The target was 2-iminobutanoate/2-iminopropanoate deaminase. Its site was a mostly helical surface, where leucine, valine and phenylalanine side chains lay among glutamates, glutamines and serines.

Target sequence: MKVFSRVTSNERLFMKKEAIYPDTGNKSSAPLSPGIKAGGFIFVSGQVPVDPKTGEIVEGGIEQQTLQTIENISEILEAAGSSLDKVVKCTVFLTDISEFSRMNEVYSSFFCNVPPARSTIEVSKLAIDIKVEIEAVALVD

Starting minibinder, 72 residues: MLVLELVREGRRRYYVLRQYPGEPDRLELIAEYRIKSSDFSAEERAQFRNAVVAFIAQNRELRERLRRERRR

Backbone model:
């Protein structure tokens, strides 16, 4: 009898999704959550190189933009009780693939021990006038 | 002198800016600034990002120079 009740509770927990919001940044009316915790994973929406306190795109080139983008991912993961070390997948969107190696120098300073699975692609445009956007999937724990 | 370091603290990785009074080979730590985006003004965060990027570029340039010299 007790075993049946526990199985039911665990199944409901795994079917749940929980929205994750960073401690900083502006609320958005867009139909997305910054992060979603479900099934032992955290799915991080594509982050952009916007300073969450000002709402402005950071100054500088691909390097500054990559740095801020990864910091924004880190903040969402930390709000979910996770960290960059738990990231298992990244997708990197660039508007100019010739900037790949400069992006990668910054990226590799954060993802060096068993780096995540990764795709990097060139796109014709991103939603705002930026050089890079990165989405991520991380383990909860 | 200001030195930028990548620090690992448990599950977290972040850059720390450390201040030393002289040349690198005579380092005595005077101050340490743990830099999170919430601790600083927008201008200070921009200066920090520029310092991180410069540090990464310096390391790349040094590694490439050593690689070329070794091939000789």
């Amino acid at each position: 009898m007790k075993v049946f009740s526990r199985v039911t509770s665990n199944e409901r927990l795994f079917m749940k999704k929980e929205a994750i919001y960073p401690d900083t940044g502006n609320k958005s009316s867009a139909p997305l959550s910054p992060g979603i915790k479900a099934g032992g994973f955290i799915f991080v929406s594509g982050q952009v190189p916007v300073d969450p306190k000002t709402g402005e795109i950071v100054e500088g080139g691909i390097e500054q933009q990559t740095l801020q983008t990864i910091e924004n991912i880190s903040e969402i993961l930390e709000a979910a009780g996770s960290s960059l070390d738990k990231v298992v997948k990244c997708t990197v969107f660039l508007t100019d693939i010739s900037e790949f190696s400069r992006m990668n120098e910054v990226y590799s300073s954060f993802f060096c021990n068993v780096p995540p699975a990764r795709s990097t692609i060139e796109v014709s445009k991103l939603a705002i006038d930026i050089k890079v956007e990165i989405e991520a999937v991380a383990l909860v724990d | 002198m200001l030195v930028l370091e990548l620090v690992r603290e448990g599950r977290r990785r972040y850059y720390v800016l450390r201040q030393y009074p002289g040349e690198p080979d005579r380092l005595e730590l005077i101050a340490e600034y743990r830099i999170k985006s919430s601790d600083f003004s927008a201008e200070e965060r921009a200066q920090f990002r520029n310092a991180v990027v410069a540090f990464i570029a310096q390391n790349r340039e040094l590694r490439e120079r050593l690689r070329r010299e070794r091939r000789r």

All structures and binding effects here were predicted computationally, and none was measured.

The starting binder used its helix and second strand. Along the helix, Arg49 and Val52 lay against target Leu67, Val53 against target Glu63 and Gln64, and Ile56 against target Glu105 and Val106. On the strand, Tyr15 met target Ser109 and Phe110. Each mutant was made from the baseline, the best binder so far, and compared with it.

## Mutant 1: Arg12Asp and Phe55Ile

Neither Arg12, on the binder's second strand, nor Phe55, on its helix, had a persistent target contact. Predicted affinity rose sharply, and both edits entered the baseline. The new residues had no lasting contacts either, but the binder shifted: its Val3 met target Cys112, and its Leu4 formed a backbone-to-backbone hydrogen bond with target Ser109. Recruiting the first strand probably helped, though neither edit could be credited alone.

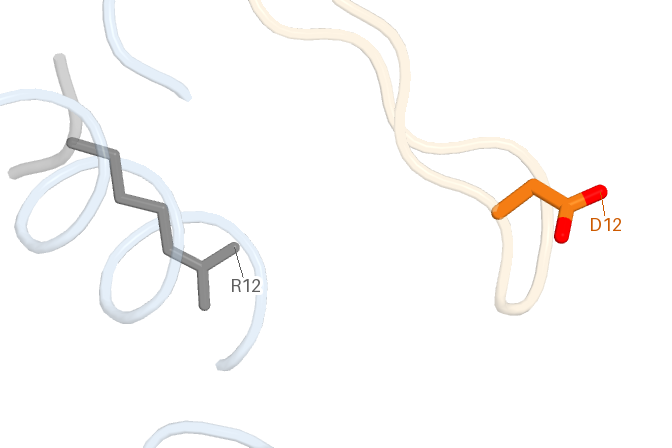
Arg12Asp, with the old binder overlaid on the new pose, the old side chain gray and the new orange; target residues, blue in other close-ups, are too distant to appear. Here and below, any dashes link polar atoms that lie close in one sampled model; the description keeps to bonds found in a majority of the models.

## Mutant 2: Leu4Asn and Arg45Glu

Binder Leu4 rested on target Ser109 and Phe110, while Arg45, on the binder's helix, formed a salt bridge with target Asp51. Together the edits caused a steep fall in predicted affinity. No reliable pose emerged. Asparagine may have suited the aromatic ring poorly, and glutamate may have repelled the aspartate.

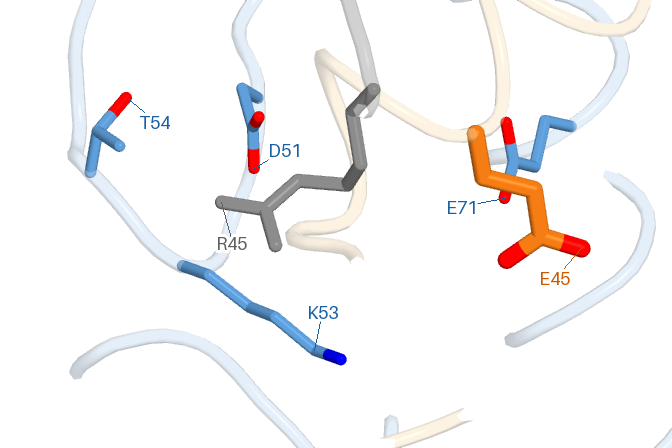
Arg45Glu, overlaid on the earlier pose, with target Asp51, Lys53, Thr54 and Glu71.

## Mutant 3: Arg13His

Arg13, on the binder's second strand, only grazed target Glu75. Predicted affinity fell. Histidine kept no regular contact, suggesting that a long, positive side chain was useful near this acidic part of the site.

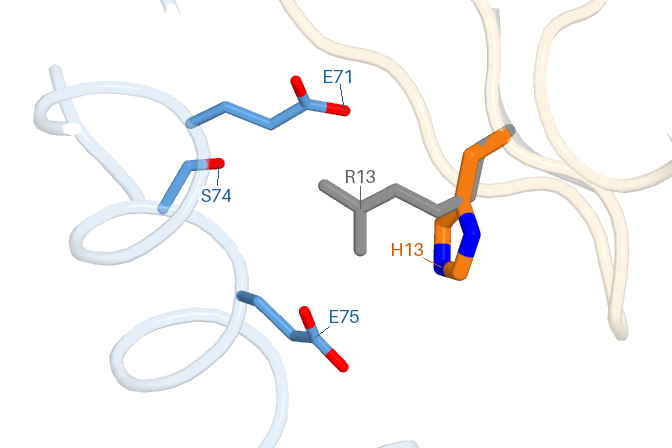
Arg13His with target Glu71, Ser74 and Glu75.

## Mutant 4: Arg8Glu and Ile56Lys

The binder's first-strand Arg8 formed a salt bridge with target Asp23, and its Ile56 sat against target Glu105 and Val106. Predicted affinity dropped far below the baseline. The mutant could not be placed with confidence. Charge reversal beside the aspartate, a new charge against the nonpolar valine, or both could have been responsible.

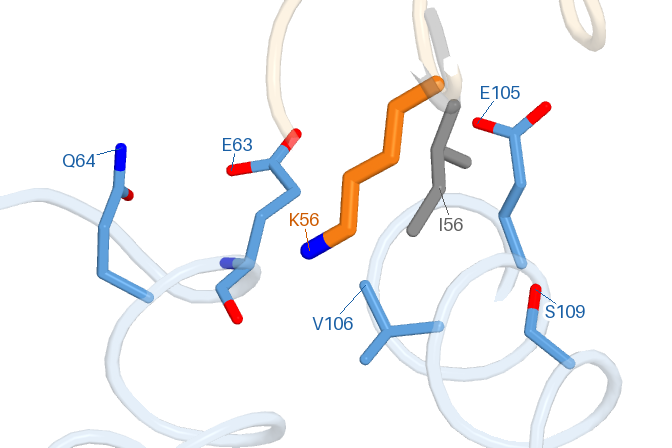
Ile56Lys, overlaid on the earlier pose, with target Glu63, Gln64, Glu105, Val106 and Ser109.

## Mutant 5: Leu4His

Binder Leu4 paired its backbone with target Ser109 and packed against that residue and target Phe110. With histidine, predicted affinity fell sharply. Those contacts survived, but binder Arg8 lost its salt bridge to target Asp23, and binder Ser38 its backbone hydrogen bond to target Lys53. A polar ring probably fitted less well than an aliphatic chain, even with the same neighbours.

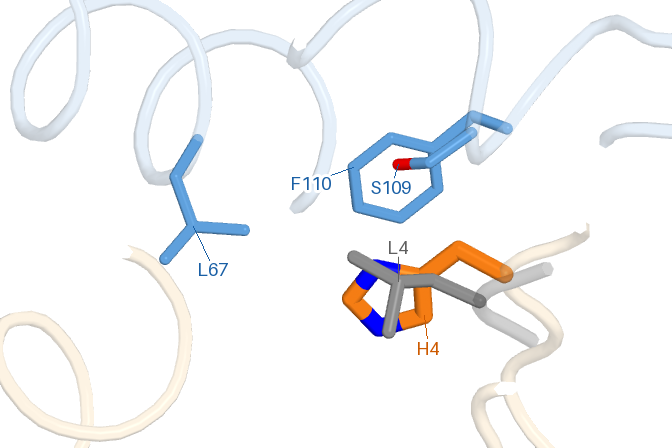
Leu4His with target Leu67, Ser109 and Phe110.

## Mutant 6: Leu2Gln

Leu2, early in the binder's first strand, made only glancing contact with target Ser109. The fall in predicted affinity was large. Glutamine held no consistent contact, and the links to target Asp23 and Lys53 again disappeared. Leucine may have helped position the strand.

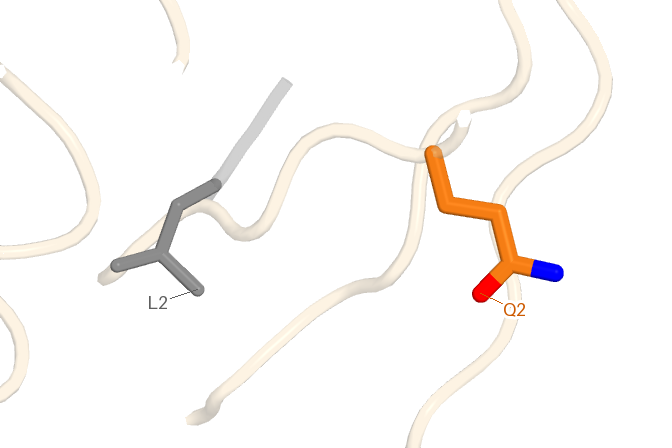
Leu2Gln, with the old binder overlaid on the new pose and no target residue near enough to draw.

## Mutant 7: Leu2Ala

The same binder leucine, just within reach of target Ser109, was shortened to alanine. Predicted affinity again fell steeply. Alanine brushed target Ser108 and Ser109, and binder Arg8 gained a salt bridge with target Glu78. These contacts did not explain the loss, although both replacements suggested a need for nonpolar bulk.

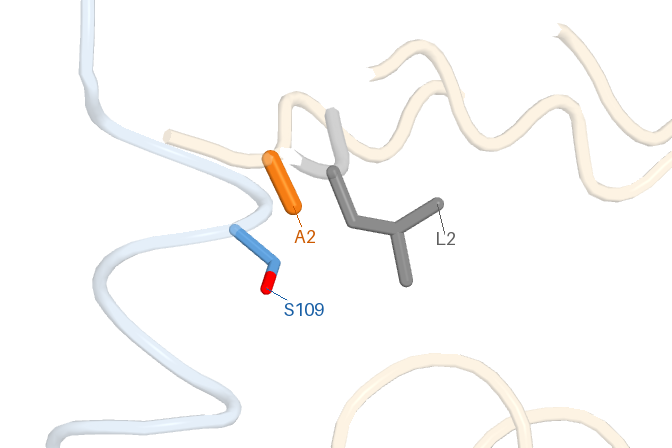
Leu2Ala with target Ser109.

## Mutant 8: Arg45Ala

Binder Arg45 paired with target Asp51 but also pressed against the positively charged target Lys53. Predicted affinity rose, and the edit was carried forward. Alanine scarcely reached the aspartate, while binder Tyr15 gained packing against target Phe110. Relief from repulsion by the lysine plausibly outweighed the lost salt bridge.

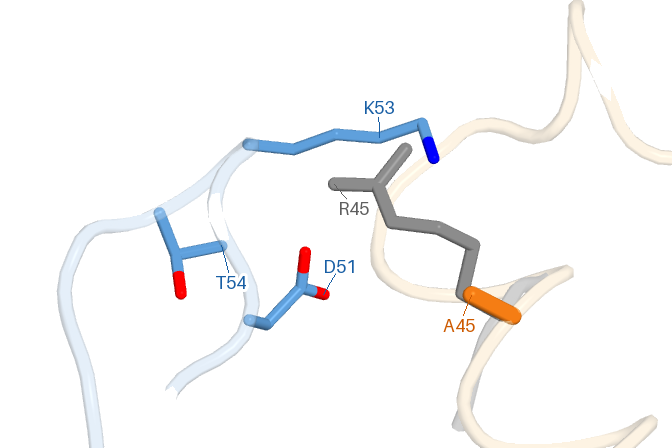
Arg45Ala with target Asp51, Lys53 and Thr54.

## Mutant 9: Leu4Ile

Binder Leu4, lying against target Ser109 and Phe110, was exchanged for its isomer. A rise in predicted affinity made this the new baseline. Isoleucine preserved the packing and backbone hydrogen bond, while binder Leu6 lost contact with target Glu71. The contacts offered no clear explanation; perhaps the beta-branched side chain favored the strand conformation while retaining nonpolar bulk.

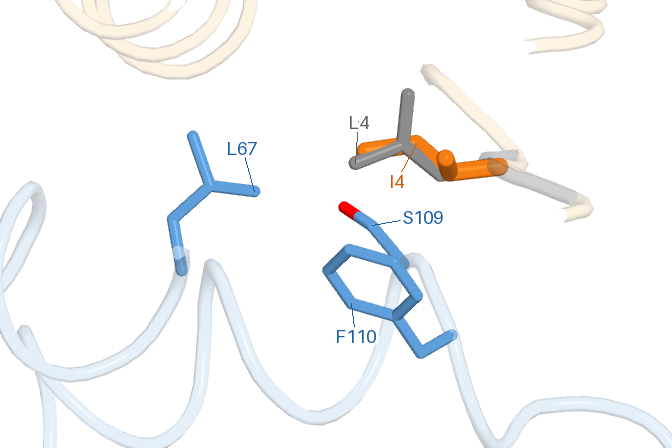
Leu4Ile with target Leu67, Ser109 and Phe110.

## Mutant 10: Ala45Gln and Val53Asp

On the binder's helix, Ala45 skimmed target Asp51 and Val53 nestled against target Glu63 and Gln64. Predicted affinity fell heavily, and the binder's placement became uncertain. Putting aspartate beside a glutamate was a likely cause, but the two edits were not separated.

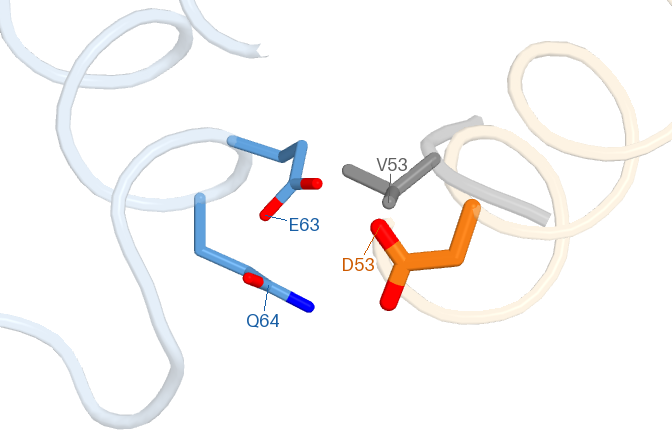
Val53Asp, overlaid on the earlier pose, with target Glu63 and Gln64.

## Mutant 11: Asn50Ala and Val53His

Binder Asn50 hydrogen-bonded to target Gln64, and Val53, a helical turn away, leaned on target Glu63 and Gln64. The pair of edits lowered predicted affinity greatly. Alanine hardly touched the glutamine, whereas histidine hydrogen-bonded to both target residues. Binder Arg13 gained a salt bridge with target Glu71 but approached the like charge of target Lys53. The new polar contacts apparently could not replace the original fit.

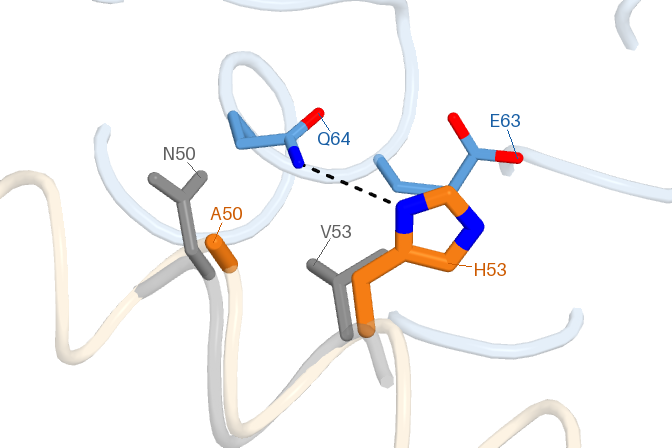
Val53His and Asn50Ala with target Glu63 and Gln64.

## Mutant 12: Asn50Arg

Here binder Asn50, the hydrogen-bond partner of target Gln64, was changed alone. Predicted affinity declined. Arginine only brushed the glutamine; binder Tyr15 lost its packing with target Phe110, and binder Leu6 regained target Glu71. The short amide probably had a better reach for that hydrogen bond.

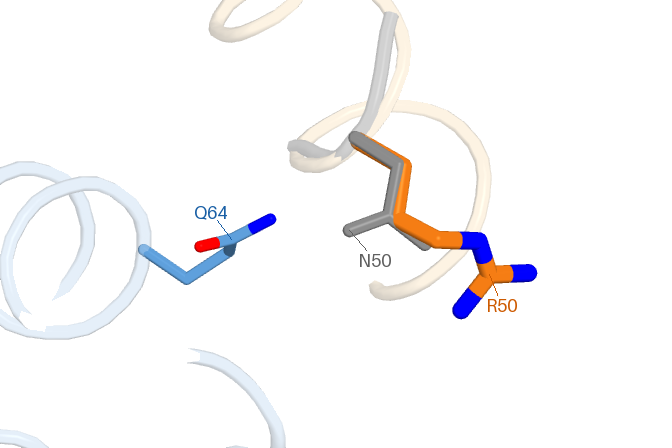
Asn50Arg with target Gln64.

## Mutant 13: Tyr15Asn

Tyr15, on the binder's second strand, hydrogen-bonded to target Glu71 and lay against both it and target Phe110. A large fall in predicted affinity followed the edit. Asparagine made no lasting contact, and the binder moved, gaining contacts elsewhere but losing its first-strand hydrogen bonds to target Ser109. The tyrosine seemed to anchor the pose, with a ring for packing and a hydroxyl suited to glutamate.

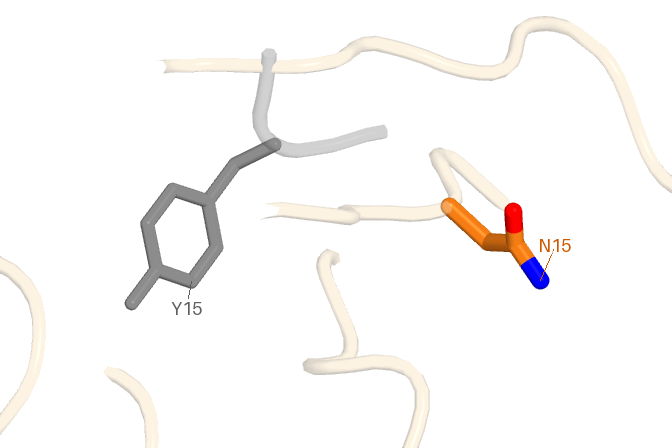
Tyr15Asn, with the old binder overlaid on the new pose and no target residue near enough to draw.

## Mutant 14: Ile56Tyr

Ile56, on the binder's helix, rested against target Glu105 and Val106. Predicted affinity was essentially unchanged, and the baseline kept isoleucine. Tyrosine maintained the packing and added a hydrogen bond to target Ser109. The position appeared to tolerate a ring, with the new bond perhaps only repaying the cost of displacing water.

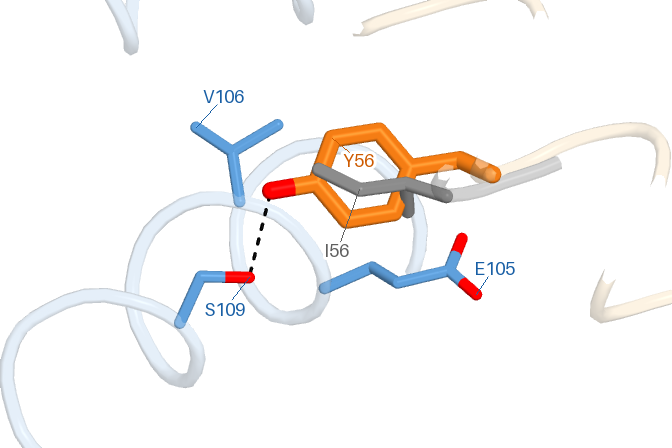
Ile56Tyr with target Glu105, Val106 and Ser109.

## Mutant 15: Ile4Val and Val53Arg

Binder Ile4 contacted target Ser109 and Phe110, and binder Val53 contacted target Glu63 and Gln64. Predicted affinity plunged, leaving no trustworthy pose. Valine may have been too small on the strand, or arginine too bulky on the helix despite its complementary charge.

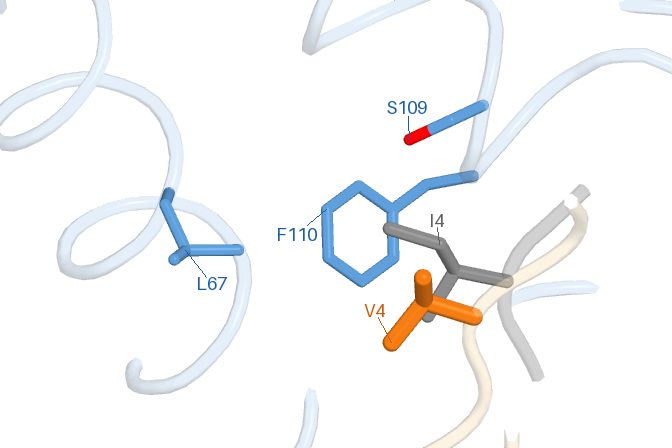
Ile4Val with target Leu67, Ser109 and Phe110.

## Mutant 16: Glu69Ala

Glu69, near the end of the binder's helix, had no stable contact with the target. Predicted affinity held about level, and the edit was not kept. Alanine made no regular contact either, consistent with a position outside the interface.

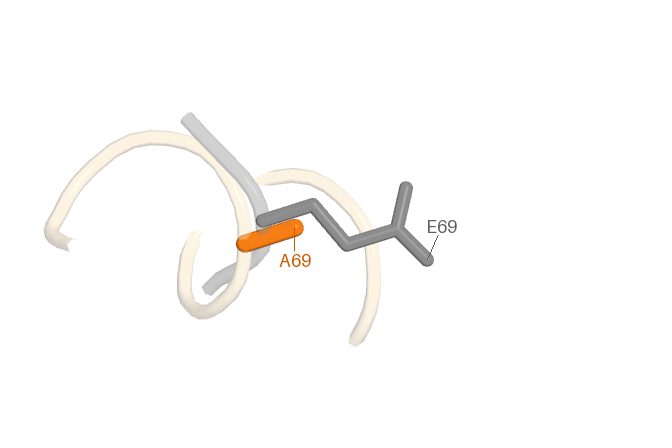
Glu69Ala, with no target residue near enough to draw.

## Mutant 17: Arg49Lys

Arg49, on the binder's helix, stretched across target Val58 and Leu67 and hydrogen-bonded to target Gln68. Lysine lowered predicted affinity. It retained target Leu67 and Gln68 and formed a salt bridge with target Glu71, but no longer packed against target Val58. Binder Tyr15 also lost target Phe110. Arginine's reach and flat end group probably mattered beyond its charge.

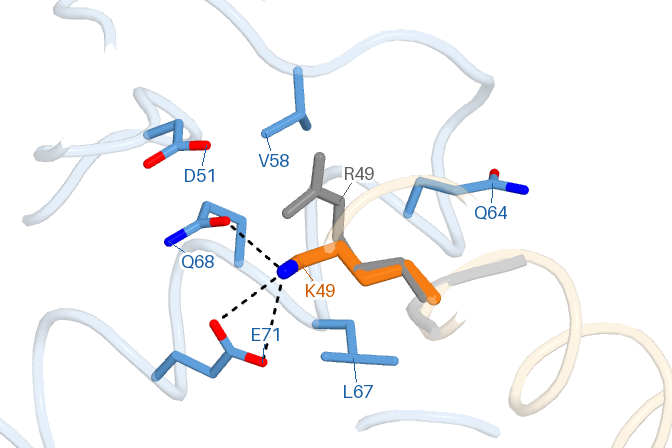
Arg49Lys with target Asp51, Val58, Gln64, Leu67, Gln68 and Glu71.

## The final design

Mutant 9 was the best overall, carrying Arg12Asp, Phe55Ile, Arg45Ala and Leu4Ile. Its predicted affinity was far above that of the start, and its interface was modelled with confidence.

Final sequence: MLVIELVREGRDRYYVLRQYPGEPDRLELIAEYRIKSSDFSAEEAAQFRNAVVAIIAQNRELRERLRRERRR

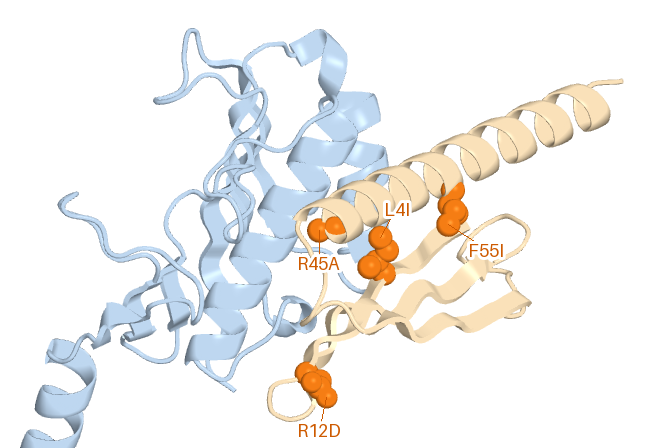
The final complex, with the target pale blue, the binder pale orange and side chains that differ from the start as orange spheres.

## What this target wants from a binder

On the binder's strands, the predictions favored backbone pairing with target Ser109 and nonpolar packing around target Phe110. Isoleucine was the best residue tried at position 4, and tyrosine at 15 linked target Phe110 and Glu71. Leucine at 2 and arginine at 13 were preferred despite their modest contacts.

On the binder's helix, they favored arginine at 49 across target Val58 and Leu67, asparagine at 50 for target Gln64, and isoleucine or tyrosine at 56 against target Val106. Compact valine appeared to suit 53, although every replacement there came with a second edit. Binder Val52 on target Leu67 and the salt bridge from binder Arg60 to target Glu105 persisted but were not tested. Alanine was preferred to arginine at 45, beside target Lys53, and binder Asp12 and Ile55 were favored as a pair without steady contacts of their own.

The predictions argued against polar replacements at binder positions 2 and 4, removing the ring at 15 and, less certainly, charged or bulky residues at 53. They did not reward new hydrogen bonds or salt bridges that came at the expense of existing packing.